The surface this antibody Fv covers on the sulfur carrier protein ThiS runs from the end of a helix into the loop that follows, and takes in neighbouring strands, an arginine on another helix and the C-terminal tail. All structures and outcomes here are predictions from a model, plausible but never measured.

Target: MQIILNGSPREIADGMRVSELVEYLELLGQRFAIEINAELIPRSRFAEHRLAPGDKVEIIQAVGGG

Starting design: VH: EVKLEESGGGLVQPGGSMKLSCVASGIDLSQKAISWVRQSPEKGLEWVAEIGSEVINYATHYAASVKGRFTISRDDSKSSVYLQMNNLRPEDTGIYYCTTRYSAENKKNYWGQGTSLTVSS VL: DIVLTQSPASLAVSLGQRATISCRASESVSDDDENFLNWFQQRPGQPPKLLIYAGSKLVSGVPARFSGSGSGTDFSLNIHPMEEDDTAMYFCQQTWTNPITFGGGTKLEIK

Modelled complex:
């Protein structure tokens, strides 16, 4: 399925959870915030939140440039 | 087998310049953030610079001690990351490592073996 | 810059006993949900190796005898039981704010 990740189209596995996206992007142990469709997703919901086709995902890193 | 290999270190006088290279094999660097970390007996481990992946538009970030003197860049077609170091000082002396973030998929955090830089008159 | 102070600088521990290494941050490296502190092992002549991320999360393939704890400004790495392979330098690292900084290291060896 396709999402818009930081303004660019990206193909990901169907039904991918936010926690899995974080691992795929190598953000484990990194300080960042994630918004999906302009809503901030708290870390406590990462494991249960499933991405949907067309989701607008914004990742804002506090460290390492971004 | 995955390998990061640094090169380009050596002896240089204060005020000089040097360019370090980090070449990856066995992995695709294009989607990875890459950092330079240096190590000396006197200062231990110091993060120097990072260049992000495409997800963050290849954003760069520098330690204050090197900002304005060092430039990190990447060439994904050559599986390489570079550190251009200008106006070198004795305090820049150390072993320079390139490193990746932890990859849950590969269950690994990759580091090269390091390249030695000595800044001395 | 966040200063990470490790103690002790050097530690000798008998085989089978517990080694505890402390890392103190000059300001909090935690928010409500996460600790932004990692632990690395460096054996002689080798680059650092990540053991623990986010304060307490064990990297896959690292033995369960390694554990991390703490939050805010005070963190610990625990090794129990101590084995010969654990002789190394250990470093903490914070990823809370730029610049990323490391502790000064702790040398751990068999007594």
């Amino acid at each position: 399925m396709q999402i818009i990740l930081n303004g660019s189209p990206r193909e990901i596995a169907d039904g991918m959870r936010v926690s899995e996206l974080v691992e795929y992007l190598e953000l484990l142990g990194q300080r960042f915030a994630i918004e999906i469709n302009a809503e901030l997703i708290p870390r406590s919901r990462f494991a249960e939140h499933r991405l949907a086709p067309g989701d607008k995902v914004e990742i804002i890193q506090a460290v390492g440039g971004g | 087998e995955v390998k990061l290999e640094e090169s380009g270190g050596g002896l240089v006088q204060p005020g000089g310049s040097m360019k370090l290279s980090c070449v990856a094999s066995g992995i695709d660097l294009s989607q990875k953030a890459i950092s330079w970390v240096r190590q000396s007996p006197e200062k231990g481990l110091e993060w120097v610079a990072e260049i992000g992946s495409e997800v963050i538009n290849y954003a760069t970030h520098y330690a204050a001690s090197v900002k304005g003197r060092f430039t990190i860049s990447r060439d994904d077609s050559k599986s390489s990351v570079y550190l251009q170091m200008n106006n070198l000082r004795p305090e820049d002396t150390g072993i320079y490592y390139c490193t990746t973030r932890y990859s849950a998929e590969n269950k690994k955090n990759y580091w090269g073996q390091g390249t030695s830089l000595t800044v001395s008159s | 810059d966040i200063v990470l102070t490790q103690s002790p600088a050097s530690l000798a521990v008998s085989l089978g006993q517990r080694a505890t290494i402390s890392c103190r941050a000059s300001e909090s490296v935690s928010d409500d949900d996460e600790n932004f502190l990692n632990w690395f092992q460096q054996r002689p002549g080798q680059p650092p190796k990540l053991l623990i991320y986010a304060g307490s999360k064990l990297v896959s393939g690292v033995p369960a005898r390694f554990s991390g704890s703490g939050s805010g400004t005070d963190f610990s790495l625990n090794i129990h039981p101590m084995e010969e392979d654990d002789t190394a330098m250990y470093f903490c690292q914070q990823t809370w704010t730029n610049p990323i900084t490391f502790g000064g290291g702790t040398k751990l060896e068999i007594k």

Binder residues carry HC (heavy chain) or LC (light chain), and unprefixed residues belong to the target. Numbering is sequential along each chain. Each step is compared with the baseline, the best design so far.

## Step 1

HC K32H, HC R101T and LC F36Y give a large predicted loss. In the baseline, HC K32 in CDR-H1 forms a salt bridge with E26, HC R101 in CDR-H3 lies against E26 and Q30 and hydrogen-bonds to Q61, and LC F36 in CDR-L1 covers Q30 and R31. The variant cannot be placed reliably, but losing positive charge beside E26 is a plausible cause.

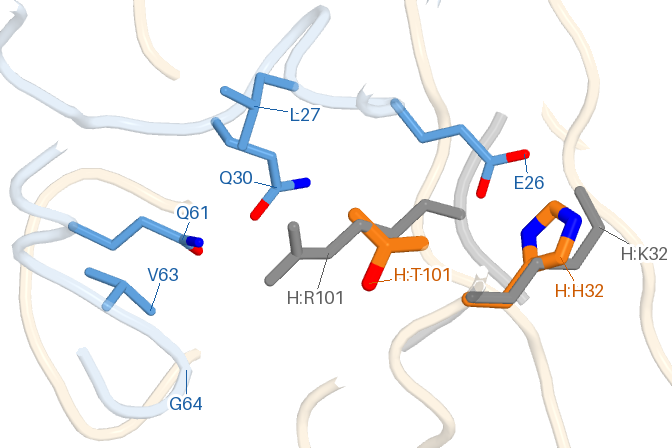
HC R101T and HC K32H near E26, Q30 and Q61, with the variant laid onto the baseline pose (old side chains gray, new ones orange, target residues blue). Only one of the repeated predictions is pictured each time, with dashes for its possible hydrogen bonds; a bond that most other predictions lack is treated as absent in the text.

## Step 2

With HC A59S, HC R101K and HC A104Y, predicted binding is much weaker. HC A59 has no stable contact to lose, while HC A104 sits against E23. Lysine keeps the charge of HC R101 but lacks its flat, hydrogen-bonding guanidinium group, and tyrosine may crowd E23. With no dependable pose, both explanations remain guesses.

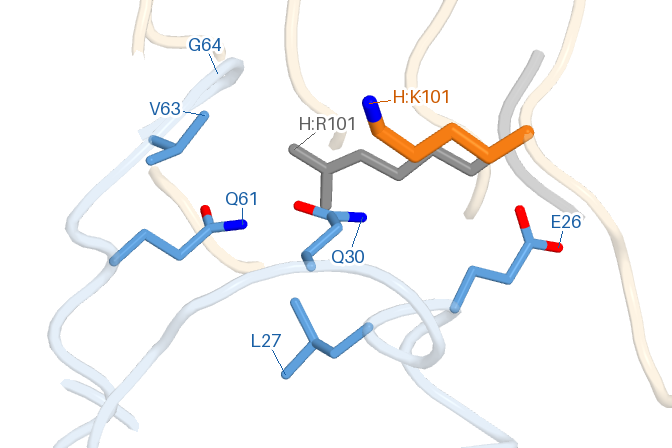
HC R101K with E26, Q30 and Q61.

## Step 3

LC D33Y, LC F36L and LC N98M leave predicted affinity about the same. LC Y33 extends its predecessor's R43 contact to S44, and LC L36 adds G29 to Q30 and R31. In CDR-L3, LC M98 trades packing on V63 for a backbone hydrogen bond with G64. The pose shifts, costing HC R101 its bond to Q61 and bringing HC E105 near the like-charged E26, so benefits and costs may cancel. The baseline stays.

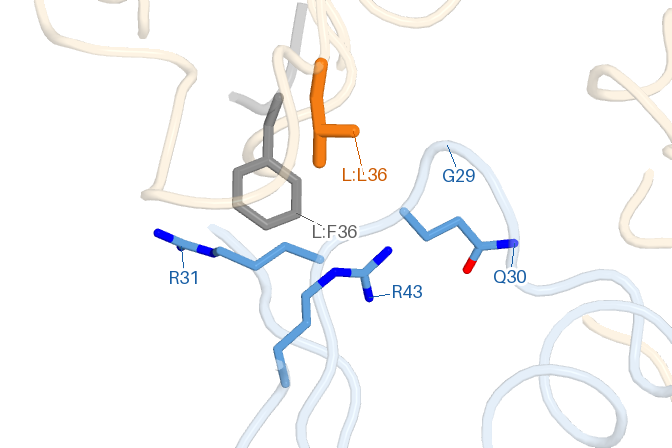
LC F36L with G29, Q30, R31 and R43.

## Step 4

HC K32R, HC V55I and LC Y53R make no appreciable difference to predicted binding. HC R32 preserves the E26 salt bridge, as its positive charge allows. In CDR-H2, HC I55 rests on Y24 and L25, giving up the valine's contacts with L5 and N6. Framework residue LC R53 only grazes L28, where tyrosine covered L28 and G29. These changes are tolerated but not kept.

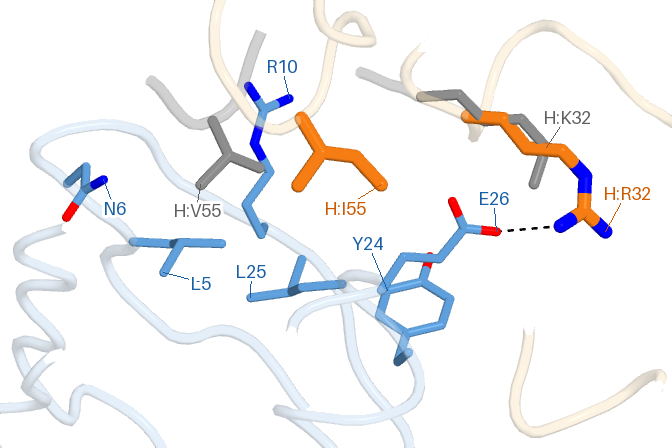
HC V55I and HC K32R with L5, N6, Y24, L25 and E26.

## Step 5

The variant with HC R101S and LC E34D is a far poorer predicted binder. Serine probably cannot span E26, Q30 and Q61 as arginine does. Aspartate keeps the charge with which LC E34 pairs with R43, but has less reach. The model settles on no clear arrangement, so either shortening could be responsible.

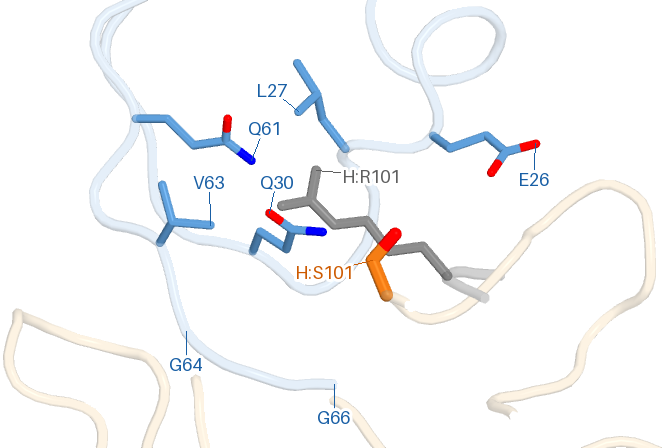
HC R101S with E26, Q30 and Q61.

## Step 6

HC K32N, LC E34Q and LC Y53N lower predicted affinity sharply. Neutral amides replace the charged partners of E26 and R43, along with the ring over L28 and G29. The pose is again uncertain. HC R101 is intact here, which suggests that it cannot secure the interface alone.

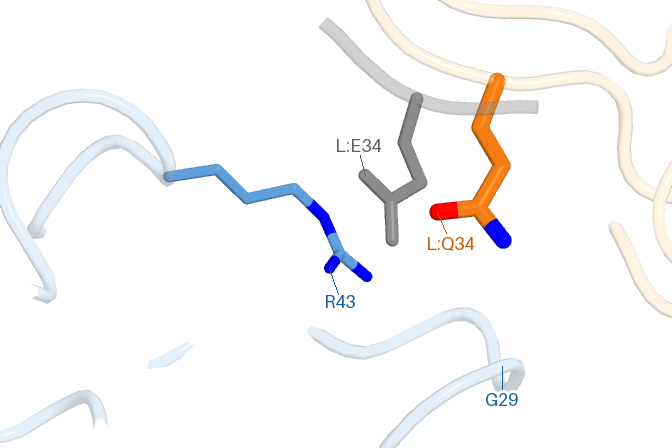
LC E34Q with G29 and R43.

## Step 7

After HC I56T, LC D33N and LC I100P, predicted binding is essentially unchanged. HC T56 only brushes N6 and Q61, whereas isoleucine packed against Q61. LC N33 loosens the contact with R43, and LC P100 gives up V63. These contacts seem dispensable, although new packing of HC K32 on E26 may compensate. The starting design remains the baseline.

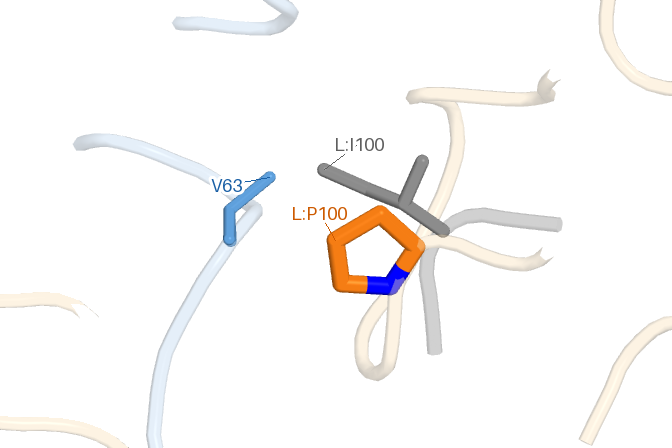
LC I100P with V63.

## Step 8

HC Q31H and HC G52L bring a predicted gain. In CDR-H1, the glutamine's hydrogen bond to R10 gives way to a histidine that both stacks against Y24 and hydrogen-bonds to it. In CDR-H2, HC L52 lightly meets Q61, where glycine had no lasting contact.

Nearby, the backbones of HC A33 and HC E54 bond to E26 and R10 respectively, while HC V55 lets go of L5 and N6. Engaging Y24 may help, though the two changes cannot be separated. Both enter the baseline.

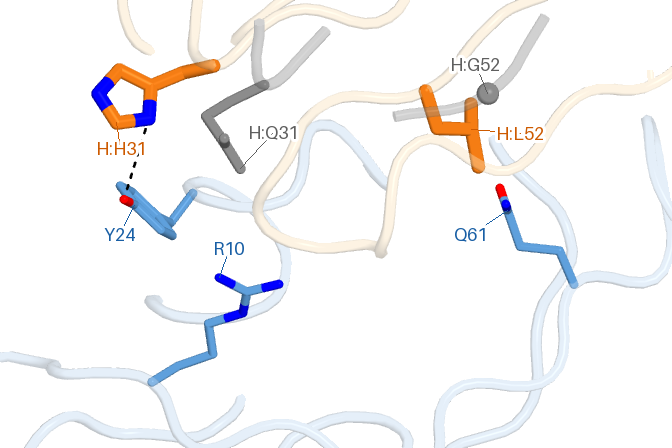
HC Q31H and HC G52L with R10, Y24 and Q61.

## Step 9

With HC I56M, HC A104S and LC V29L, the design is predicted to bind more tightly. HC I56 lies against L25 in the current baseline, and the longer, flexible methionine reaches I59 as well. HC S104 turns simple packing on E23 into a hydrogen bond, a natural use of a small hydroxyl group beside a carboxylate. LC position 29 has no steady target contact before or after, so the heavy-chain changes are the likelier contributors. All three are carried forward.

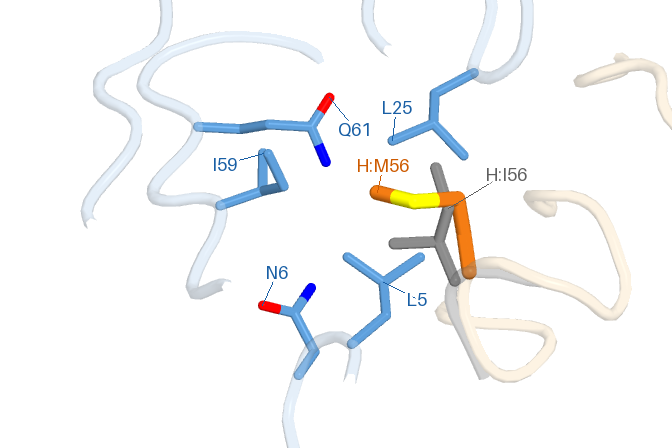
HC I56M with L5, L25, I59 and Q61.

## Step 10

Predicted affinity is lower with HC K107R, LC E34Q and LC W96F. HC position 107 stays off the target, and LC F96 retains the tryptophan's packing and backbone hydrogen bond with R31. LC Q34 still touches R43 but cannot form a salt bridge. That missing charge is the most visible cost, even though LC D31 gains a salt bridge with R31. The baseline stands.

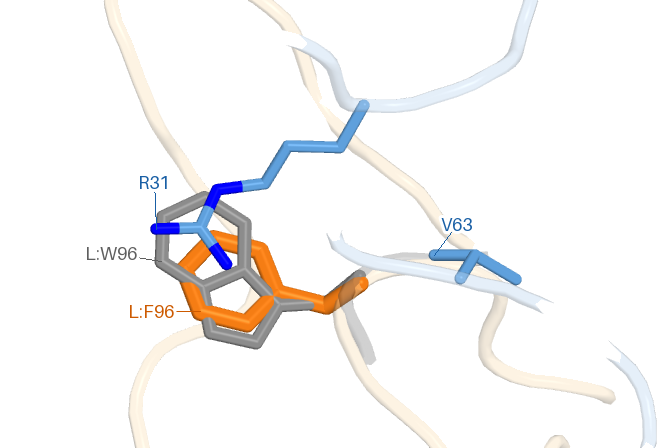
LC W96F with R31 and V63.

## Step 11

A large predicted loss follows HC R101K, HC Y102W and HC S104T, all in CDR-H3. HC K101 keeps its hold on Q30 and hydrogen-bonds to it, but drops the arginine's bond to the E26 backbone. HC W102 sits more fully on L28 than the tyrosine did, and HC T104 also turns to L28, abandoning the E23 bond. Extra packing on L28 apparently fails to repay the lost polar contacts and the light chain's looser hold on R43 and G29.

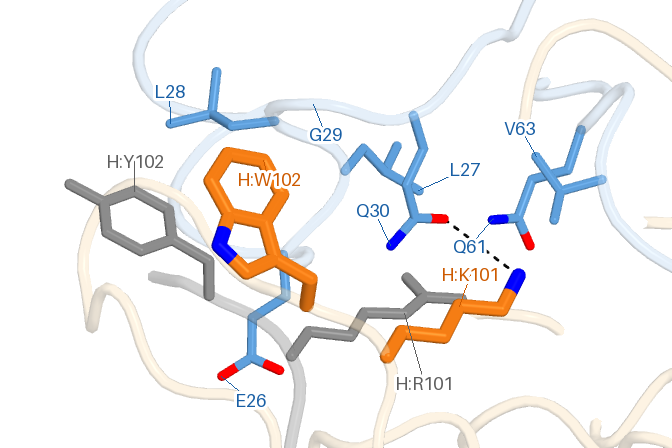
HC R101K and HC Y102W with E26, L28 and Q30.

## Step 12

HC E54I and HC S103K make predicted binding far weaker. HC I54 retains the backbone hydrogen bond to R10, and HC K103 packs against E26, which serine only skimmed. The contacts do not explain the result. One possibility is that removing a negative charge near R10 is costly.

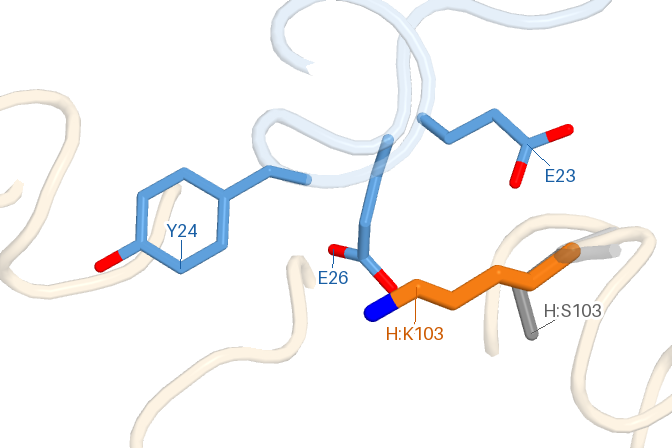
HC S103K with E23, Y24 and E26.

## Step 13

HC S30E, HC H31R and HC M56F yield a better predicted binder. HC position 30 makes no steady contact in either form. HC H31 has only a glancing hold on Y24 and E26 in this baseline, whereas arginine lies along Y24 and bonds to its backbone. HC F56 exchanges L25 for L27 and Q61 while keeping I59, a largely nonpolar patch that suits a ring.

HC E54 now forms a salt bridge with R10, and HC V55 regains L5 and N6, although several backbone hydrogen bonds are lost. The credit cannot be divided, and all three changes join the baseline.

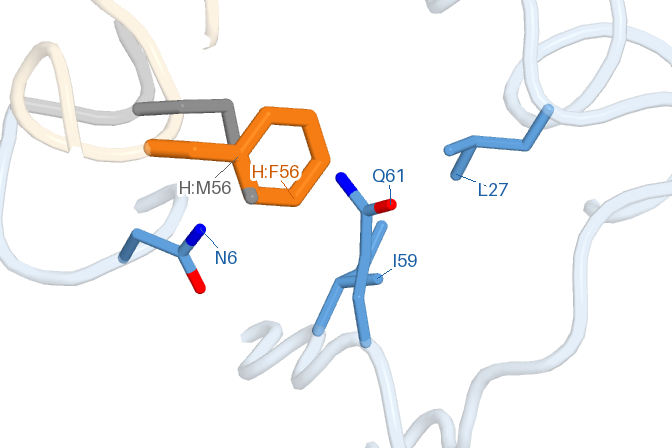
HC M56F with L27, I59 and Q61, with the old binder laid onto the new pose.

## Step 14

With HC L52Y, HC Y102V and LC F36Y, the design is predicted to bind much more weakly. HC Y52 packs more closely on Q61, but the small HC V102 leaves L28 and scarcely reaches E26. LC Y36 gains a hydrogen bond to R43 while losing G29. The bonds from HC S104 to E23 and from LC T95 to G29 also disappear, suggesting that the grip on the helix end and its loop matters more than the additions.

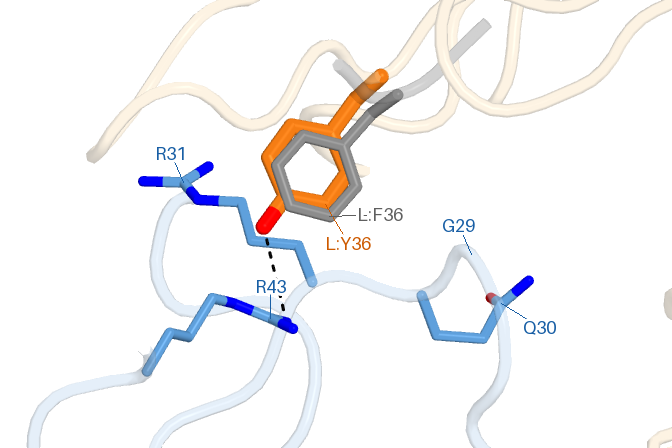
LC F36Y with G29, Q30, R31 and R43.

## Step 15

HC Y102M and LC T95Y produce a large drop in predicted affinity. Methionine still covers L28. In CDR-L3, LC Y95 presses against G29 and Q30 in place of the threonine's hydrogen bond to the G29 backbone. The pose moves, and HC R101 trades Q61 for the G29 backbone, while HC S104 switches to the backbone of E23. The bulky ring may be pushing the binder out of register.

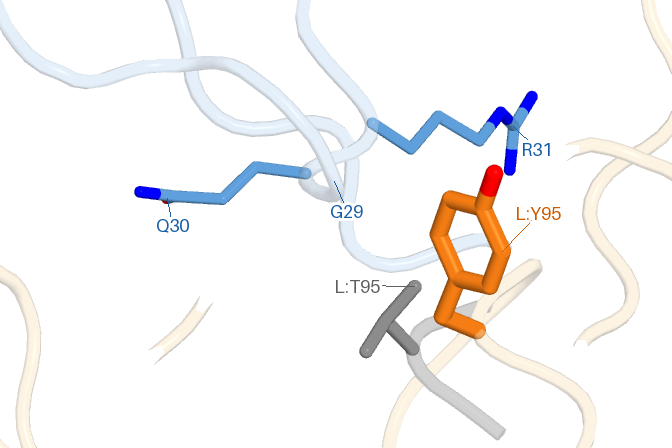
LC T95Y with G29, Q30 and R31.

## The resulting design

The best design comes from step 13. Relative to the start it carries HC S30E, HC Q31R, HC G52L, HC I56F, HC A104S and LC V29L. Its predicted binding is far stronger, and its interface is modelled with confidence.

Final design: VH: EVKLEESGGGLVQPGGSMKLSCVASGIDLERKAISWVRQSPEKGLEWVAEILSEVFNYATHYAASVKGRFTISRDDSKSSVYLQMNNLRPEDTGIYYCTTRYSSENKKNYWGQGTSLTVSS VL: DIVLTQSPASLAVSLGQRATISCRASESLSDDDENFLNWFQQRPGQPPKLLIYAGSKLVSGVPARFSGSGSGTDFSLNIHPMEEDDTAMYFCQQTWTNPITFGGGTKLEIK

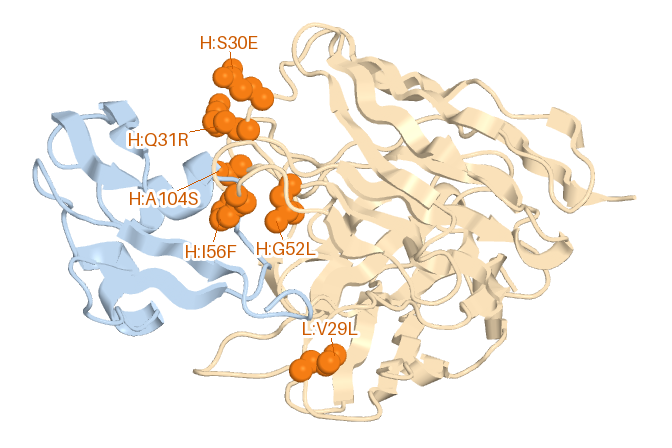
The whole final complex, with the target pale blue, the binder pale orange and side chains that differ from the start as orange spheres.

## What the target asks of a binder

Because changes came in groups, each preference is an inference. Around E26, Q30 and Q61, the predictions favor a positive side chain at HC 32 and arginine at HC 101, where every replacement, even lysine, accompanies a large loss. They favor small hydroxyl groups at HC 103 for E26, HC 104 for E23 and LC 95 for the G29 backbone.

Packing is best supplied by HC R31 along Y24, HC V55 on L5 and L25, HC F56 against L27 and I59, HC Y102 on L28, and LC F36 and LC W96 around R31. At the edges, glutamates at HC 54 and LC 34 suit R10 and R43.

The predictions argue against neutralizing these charges, enlarging the small hydroxyl residues, replacing HC Y102 or putting tyrosine at LC 36. Contacts with the target's C-terminal tail appear more expendable.